An asparagine at the very end of the target chain marked this site, alongside helices and loops that mixed charged and hydrophobic side chains. The target was an HNH nuclease domain-containing protein from Bacilli, and the binder was a nanobody.

Target sequence: MRKFADNDKRSKYKEQTNEAKKKGTSNCPLCVTDKEYQHTDHIWKYKEMQGDHIIPWSKGGRTELANLQMLCKHHNAMKSNN

Starting nanobody: QVQLQESGGGLVQPGGSLRLSCAASGFTFSRYLMYWVRQAPEKGLEWVSTIYNDGPITYYKDSVKGRFTVSRDNAKNTLYLQMNSLKPEDAAQYYCATQDIRRYRYQSYRGQGTQVTVSS

Predicted starting complex, target first:
Amino acid sequence: MRKFADNDKRSKYKEQTNEAKKKGTSNCPLCVTDKEYQHTDHIWKYKEMQGDHIIPWSKGGRTELANLQMLCKHHNAMKSNN
Amino acid sequence: QVQLQESGGGLVQPGGSLRLSCAASGFTFSRYLMYWVRQAPEKGLEWVSTIYNDGPITYYKDSVKGRFTVSRDNAKNTLYLQMNSLKPEDAAQYYCATQDIRRYRYQSYRGQGTQVTVSS
């Protein structure tokens, strides 16, 4: 299993956070859509987020910046457990 | 049942344009972020673009930024990808995809794809 480099995760975190602040949404893309979790506009700190393959590694997704998203720990756990 | 159906692929010359569509059914489209992914011969699946459920937040693979535009029409349950200035490297089978996280379960879906061919 390939892991994302910390530098790539920090770069994506900054990008997601800057866009989120401009638009008034959470910097976790799954929080934005998950009304039941009720964090649709929450900005997570870097240490509260995890790197995630948009296309899972097991389904052919590559470990590259384009396939990286930062998720809050809650949604990262949900995606990993399914 | 979730269904996604891509269309709009075809053959274009380098520098040409295509507009892909993805018709969605079987879920509340406006509540889900959507992805475009692609697969070229001898390559794995490659993420291309993401659009959030309300449409103001978009992300692109670096090699397509400025050339591709993702959009959605939530009233028509349709996702779009406008592809301009197409290059041979963009030739691939294109898929739309979504993720479902209802009731603490994760599920992903994608369609059958539509072929984009770029040749002189």

The structures here were predictions, and every binding outcome was inferred from them without any measurement. Each trial made one or more replacements in the incumbent, the best nanobody so far, and was judged against it.

Trial 1 put aspartate in place of Asn53 in CDR2, with arginine in place of Tyr104 and isoleucine in place of Tyr106 in CDR3. The combination was predicted to diminish binding. Neither this variant nor the start could be placed reliably on the target, so no contacts explained the difference.

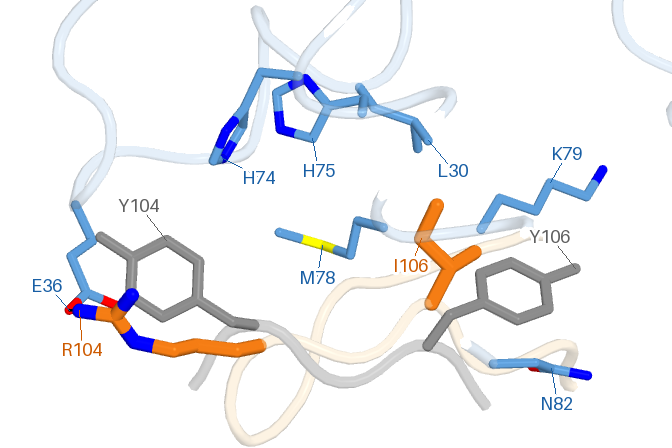
Isoleucine in place of Tyr106 and arginine in place of Tyr104, with old side chains gray, new ones orange, and target residues including Met78, Lys79 and Asn82 blue. Each close-up shows one of several predicted models, with close polar atoms joined by dashes; the text goes by what most predictions agree on, which may be fewer bonds.

Trial 2 used lysine in place of Tyr32 in CDR1, serine in place of Pro56 in CDR2 and proline in place of Ile101 in CDR3. Together they were expected to help, and all three were carried forward. The nanobody now had a defined position, with Ser56 resting against target Lys23 and making a backbone hydrogen bond to it. Pro101 grazed target Thr33 and Asp34, while Lys32 had no consistent partner. Removing one proline and adding another may have reshaped both loops, but no single replacement could be credited.

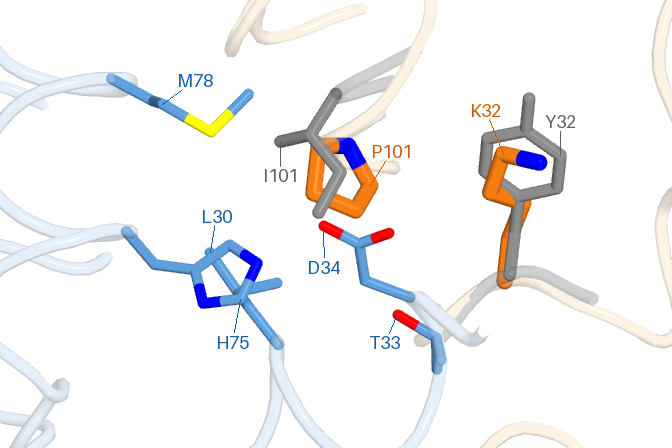
Proline in place of Ile101 and lysine in place of Tyr32, with target Leu30, Thr33 and Asp34.

In trial 3, threonine in place of Ile57 in CDR2 was expected to hurt. Isoleucine had lain against target Glu19 and Lys23, whereas the variant's position was uncertain. Those charged residues have hydrocarbon stems, which a smaller, more polar side chain probably covered less well.

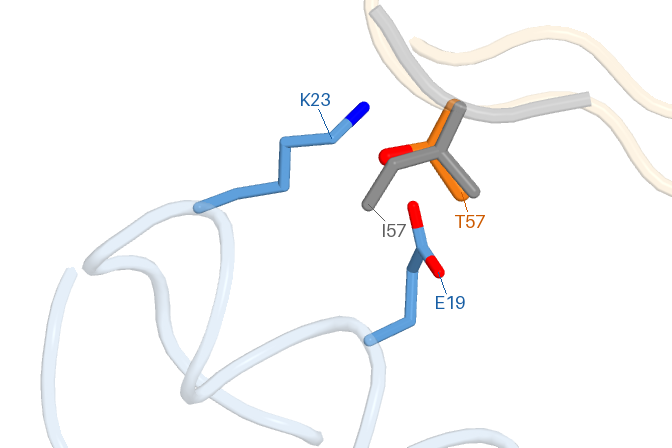
Threonine in place of Ile57, with target Glu19 and Lys23.

Trial 4 combined isoleucine in place of Tyr52 in CDR2 with tyrosine in place of Arg105 and asparagine in place of Tyr106 in CDR3. Predicted binding diminished sharply. Tyr52 had covered target Pro29 and Val32, and Arg105 had brushed target Met78 and Asn82. Tyr106 had leaned on target Lys79 and Asn82, with a backbone hydrogen bond to the latter. No dependable complex remained, and the blame could not be divided.

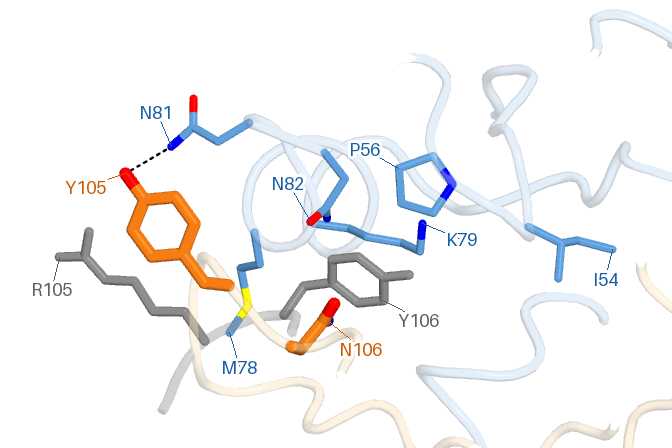
Asparagine in place of Tyr106 and tyrosine in place of Arg105, with target Met78, Lys79 and Asn82.

Valine in place of Tyr106, in trial 5, was predicted to leave binding about the same, so the incumbent stayed. Valine gave up the tyrosine's contacts with target Asn82 but nestled against target Leu30, Met78 and Lys79, forming a hydrogen bond between its backbone and that of Met78. The binder's Pro101 also settled onto target Asp34. Gains and losses apparently balanced.

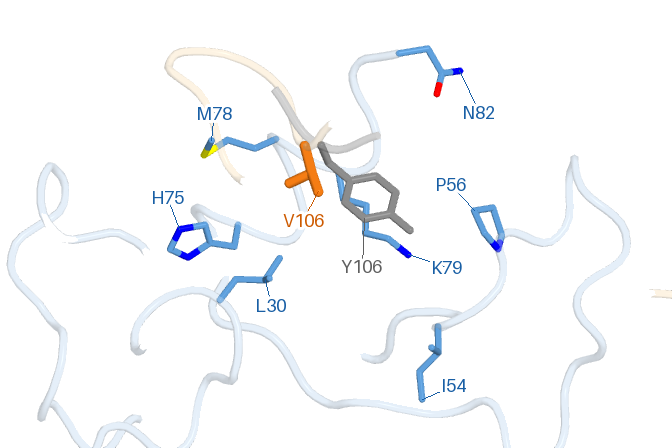
Valine in place of Tyr106, with target Leu30, Met78, Lys79 and Asn82.

Trial 6 introduced methionine in place of Tyr52, tryptophan in place of Ser56 and, in CDR3, histidine in place of Gln107. This set was expected to hurt badly. It altered the partners of target Pro29, Val32 and Lys23, plus a glancing contact with target Asn82, and the variant had no clear placement. Losing a flat ring or crowding the serine's space could each have contributed.

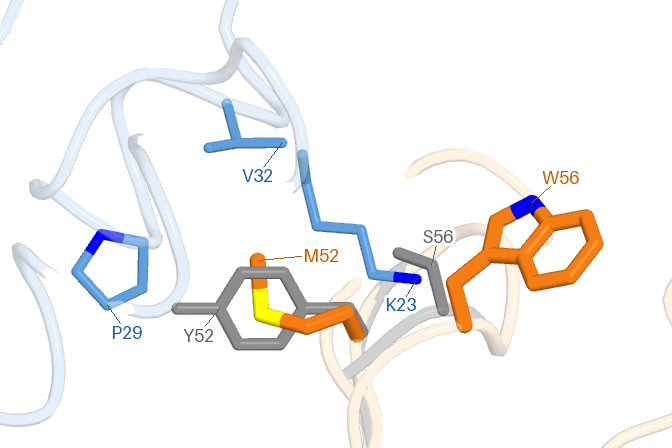
Methionine in place of Tyr52 and tryptophan in place of Ser56, overlaid on the incumbent's pose with target Lys23, Pro29 and Val32.

For trial 7, asparagine in place of Tyr59 in CDR2 was predicted to diminish binding greatly. The tyrosine had spanned target Glu15 and Glu19, about one helical turn apart. Asparagine was probably too short to cover that stretch, and the modelled complex became unreliable.

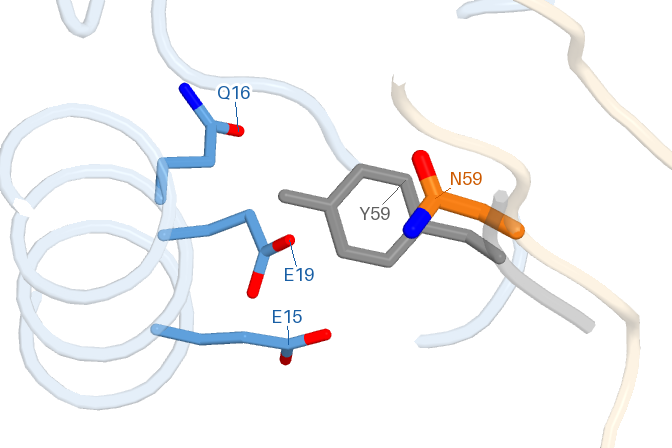
Asparagine in place of Tyr59, with target Glu15, Gln16 and Glu19.

Trial 8 tested histidine in place of Tyr104, which was expected to hurt. The tyrosine had made no persistent contact with the target, yet the variant could not be positioned with confidence. The contacts left this result unexplained.

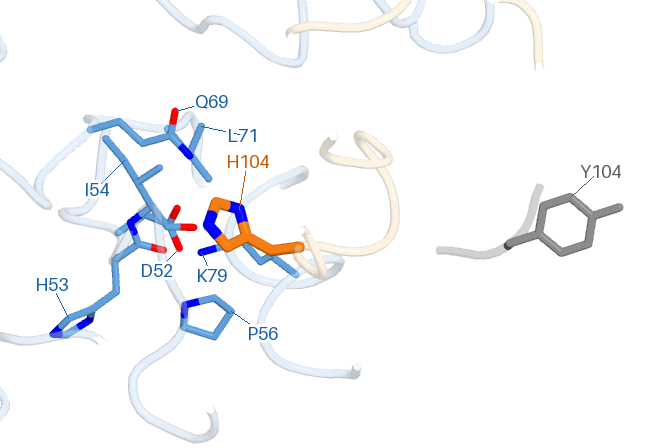
Histidine in place of Tyr104, overlaid on the incumbent's pose with target Ile54, Pro56 and Lys79.

Trial 9 brought serine in place of Ile57 together with two CDR3 replacements, leucine in place of Gln99 and isoleucine in place of Tyr106. Binding was predicted to diminish steeply. Gln99 had only skimmed target Leu30, Ile54, Gln69 and Lys79, while the binder's Ile57 and Tyr106 had made closer contacts. The variant lacked a trustworthy orientation. Trial 3 made the loss of Ile57 a plausible contributor, though it was not isolated here.

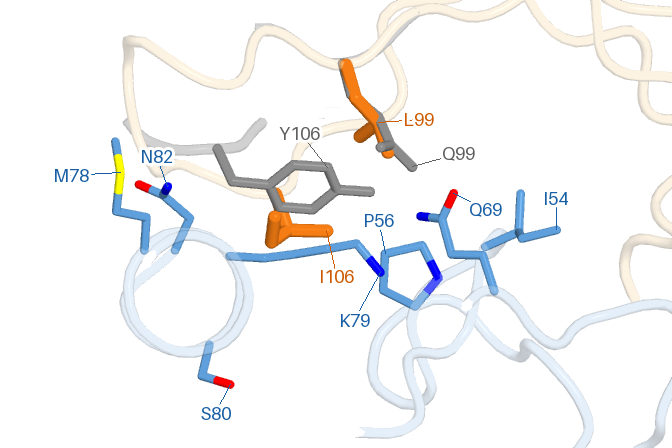
Isoleucine in place of Tyr106 and leucine in place of Gln99, overlaid on the incumbent's pose with target Ile54, Gln69 and Lys79.

With tryptophan in place of Tyr59, trial 10 was expected to hurt severely. The fit against target Glu15 and Glu19 gave way to an uncertain arrangement. Since both a larger ring and the smaller asparagine fared poorly, this patch seemed to favor tyrosine's particular size and shape.

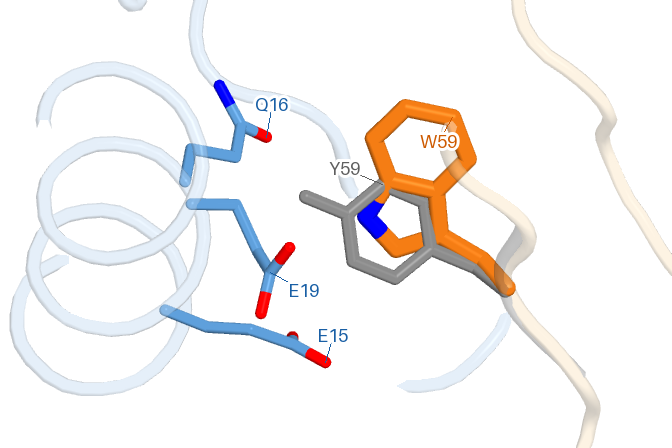
Tryptophan in place of Tyr59, overlaid on the incumbent's pose with target Glu15, Gln16 and Glu19.

Trial 11 put proline in place of Ser56, leucine in place of Gln99 and asparagine in place of Ser108 in CDR3. The prediction was for greatly diminished binding. Ser56 had engaged target Lys23, Ser108 had sat against target Lys59, and Gln99 had made only light contacts. The small serines may have suited those lysines better, but without a credible new complex the three effects stayed entangled.

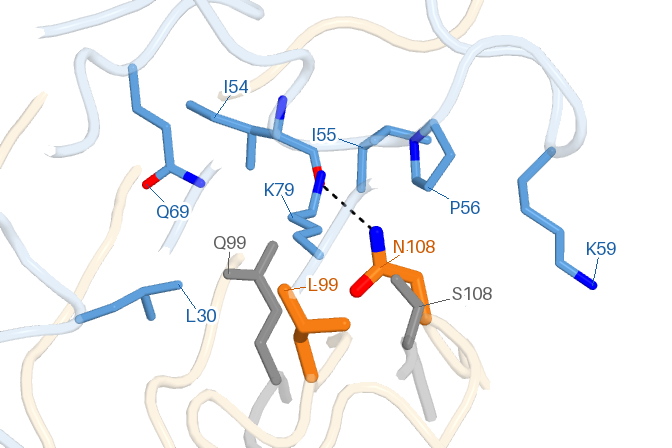
Leucine in place of Gln99 and asparagine in place of Ser108, with target Ile54, Lys59 and Gln69.

Phenylalanine in place of Tyr52, in trial 12, was expected to hurt a great deal. Phenylalanine kept the ring that had covered target Pro29 and Val32 and lacked only the hydroxyl, yet the binder's position became doubtful. The hydroxyl apparently mattered, although no hydrogen bond from it to the target was seen.

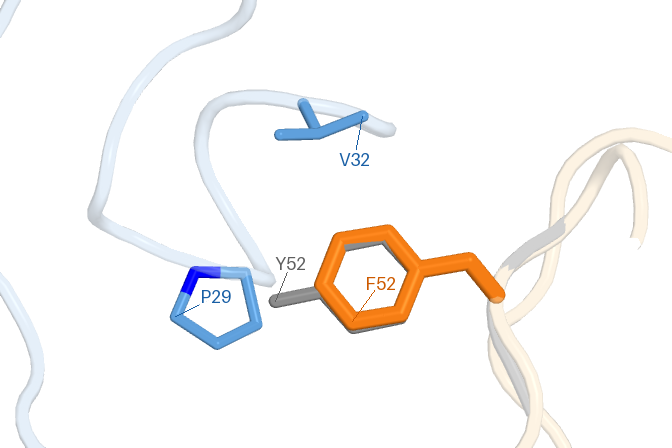
Phenylalanine in place of Tyr52, overlaid on the incumbent's pose with target Pro29 and Val32.

In trial 13, leucine in place of Arg105 was predicted to diminish binding markedly. Arginine's faint contacts with target Met78 and Asn82 hardly explained why the variant had no settled placement. Its charge, or its influence on the shape of CDR3, may have counted for more.

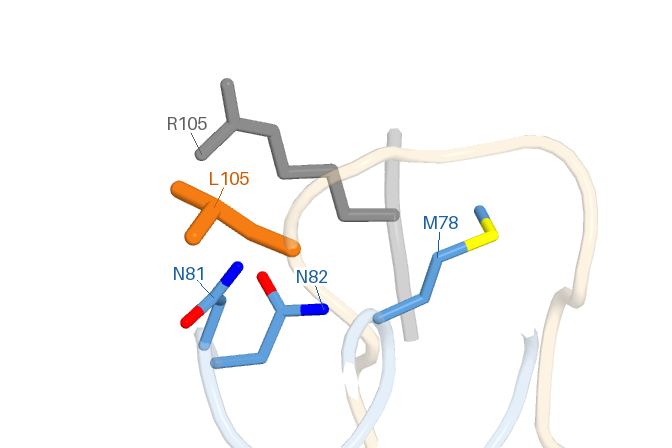
Leucine in place of Arg105, overlaid on the incumbent's pose with target Met78, Asn81 and Asn82.

Trial 14 tested aspartate in place of Tyr35 in CDR1. It was predicted to boost binding strongly, and the variant became the incumbent. Tyrosine had pressed against target Ile54, which aspartate scarcely reached. Elsewhere, Arg102 gained a salt bridge with target Glu36, and Tyr104 met target Pro56. Tyr106 moved onto target Ile55, giving up its packing against target Lys79 and its backbone hydrogen bond to target Asn82. Removing a bulky ring probably let CDR3 settle into a better fit.

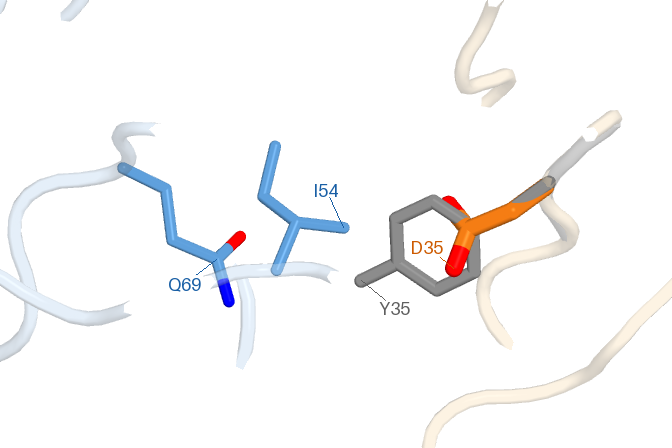
Aspartate in place of Tyr35, with target Ile54 and Gln69.

Arginine in place of Tyr104 followed in trial 15 and was expected to hurt substantially. In the new incumbent, this tyrosine hydrogen-bonded to the backbone of target Ile54 and lay against target Pro56 and Lys79. Arginine instead contacted target Met78 and Asn81, and Tyr106 lost its hold on target Ile55. A ring with a polar tip seemed better suited to this spot than a flexible, charged chain.

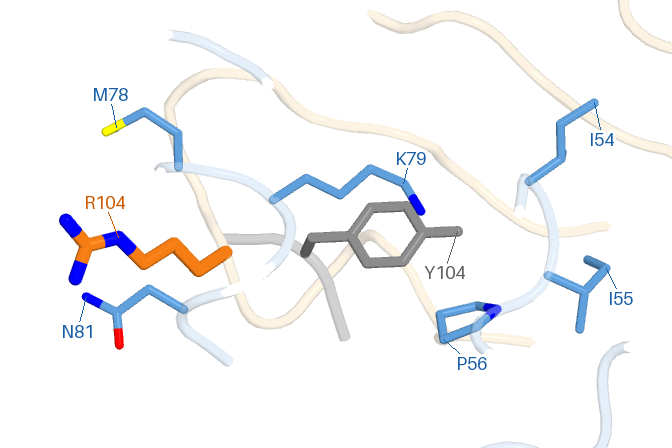
Arginine in place of Tyr104, with target Ile54, Pro56, Met78 and Asn81.

Trial 16 combined leucine in place of Arg31 in CDR1, asparagine in place of Pro101 and leucine in place of Tyr104. These were predicted to diminish binding. Leu31 grazed target Thr33 and removed a positive charge near target Lys35. Gln99 gained a hydrogen bond to target Lys79, and Arg103 a salt bridge with target Glu36. However, Pro101 had fitted against target Leu30 and His75, with a backbone hydrogen bond to target Asn82, whereas Asn101 merely brushed target Met78. Leu104 found no lasting partner, and Tyr106 left target Ile55. The CDR3 losses seemingly outweighed the polar gains.

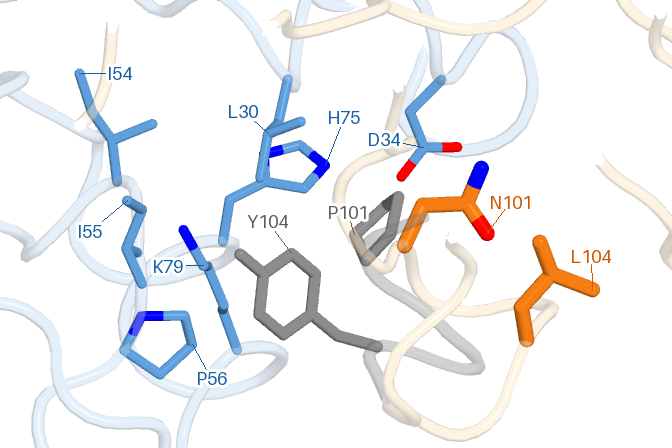
Asparagine in place of Pro101 and leucine in place of Tyr104, with target Leu30, Ile54, Pro56 and His75.

Trial 17, with tyrosine in place of Pro101, was expected to hurt heavily. Proline's fit against target Leu30 and His75 was succeeded by no reliable interface. Its compact ring restrains the backbone and may have held CDR3 in a shape that neither tyrosine nor asparagine maintained.

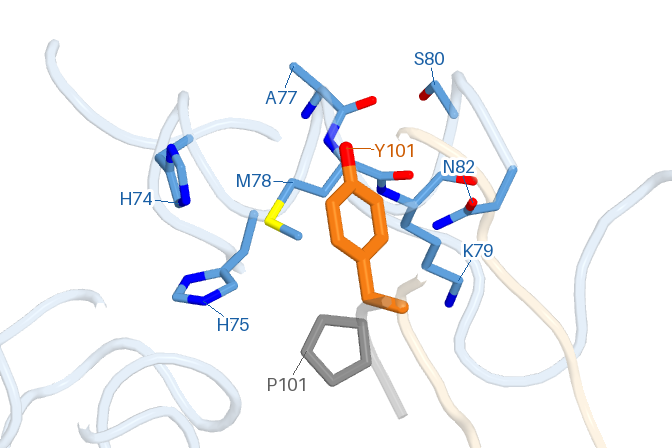
Tyrosine in place of Pro101, overlaid on the incumbent's pose with target His75, Met78 and Asn82.

In trial 18, leucine in place of Gln107 gave a large predicted boost to binding and was kept. Glutamine had hardly reached target Lys59, but leucine packed against it, probably along the lysine's hydrocarbon stem. Framework Lys43 gained a backbone hydrogen bond to target Arg62, while Pro101 and Arg102 gained packing against target Lys79 and Glu36, respectively. Tyr104 no longer rested on target Pro56.

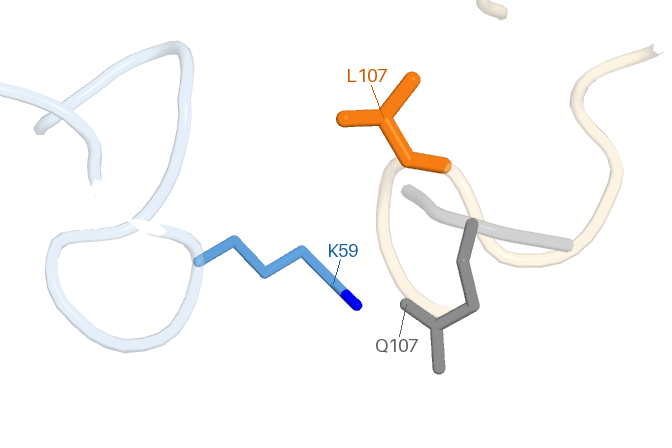
Leucine in place of Gln107, with target Lys59.

Trial 19 put serine in place of Ile57, a replacement predicted to diminish binding sharply. Serine still touched target Glu19 and added a hydrogen bond to it, but lost isoleucine's contact with target Lys23. Pro101's backbone hydrogen bond to target Asn82 and Arg103's salt bridge with target Glu36 also disappeared. As with threonine, a small polar group seemed a poor exchange for hydrophobic bulk.

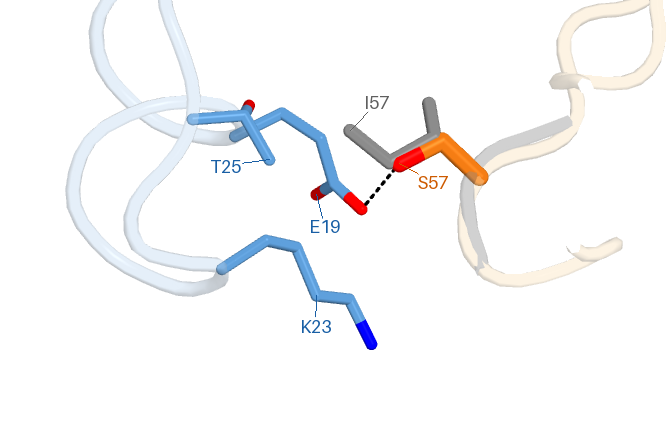
Serine in place of Ile57, with target Glu19, Lys23 and Thr25.

The best design overall came from trial 18. It carried Lys32, Asp35, Ser56, Pro101 and Leu107, had a confidently modelled interface, and was predicted to bind far better than the start.

Final nanobody: QVQLQESGGGLVQPGGSLRLSCAASGFTFSRKLMDWVRQAPEKGLEWVSTIYNDGSITYYKDSVKGRFTVSRDNAKNTLYLQMNSLKPEDAAQYYCATQDPRRYRYLSYRGQGTQVTVSS

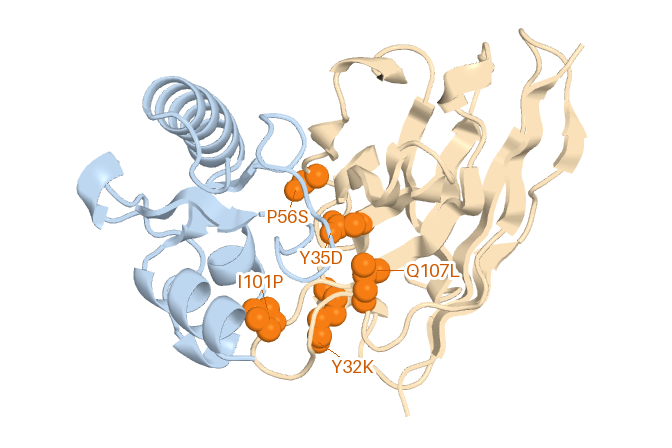
The whole final complex, with the target pale blue, the binder pale orange and side chains that differ from the start as orange spheres.

In CDR2, the predictions favored Tyr52 over target Pro29 and Val32, hydrophobic Ile57 across target Glu19 and Lys23, and Tyr59 along target Glu15 and Glu19. Small Ser56 also met target Lys23, though it was never tested alone. In CDR3, they favored rigid Pro101 against target Leu30, Met78 and Lys79, Tyr104 and Arg105 by target Asn82, and aliphatic Leu107 on target Lys59. Position 106 tolerated valine as well as tyrosine in an earlier incumbent.

Among positions never varied, Arg102 and Arg103 supplied positive charge to the target's Asp34 and Glu36 patch. Framework Val37, Leu45 and Trp47 covered the target's Ile54 and Ile55 patch, and Glu46 paired with target Arg62. Near those isoleucines, the predictions preferred a short aspartate to tyrosine at binder position 35. They argued against small polar residues at 57, against replacing Pro101, Tyr104 or Arg105, and against even the conservative aromatic replacements tried at Tyr52 and Tyr59.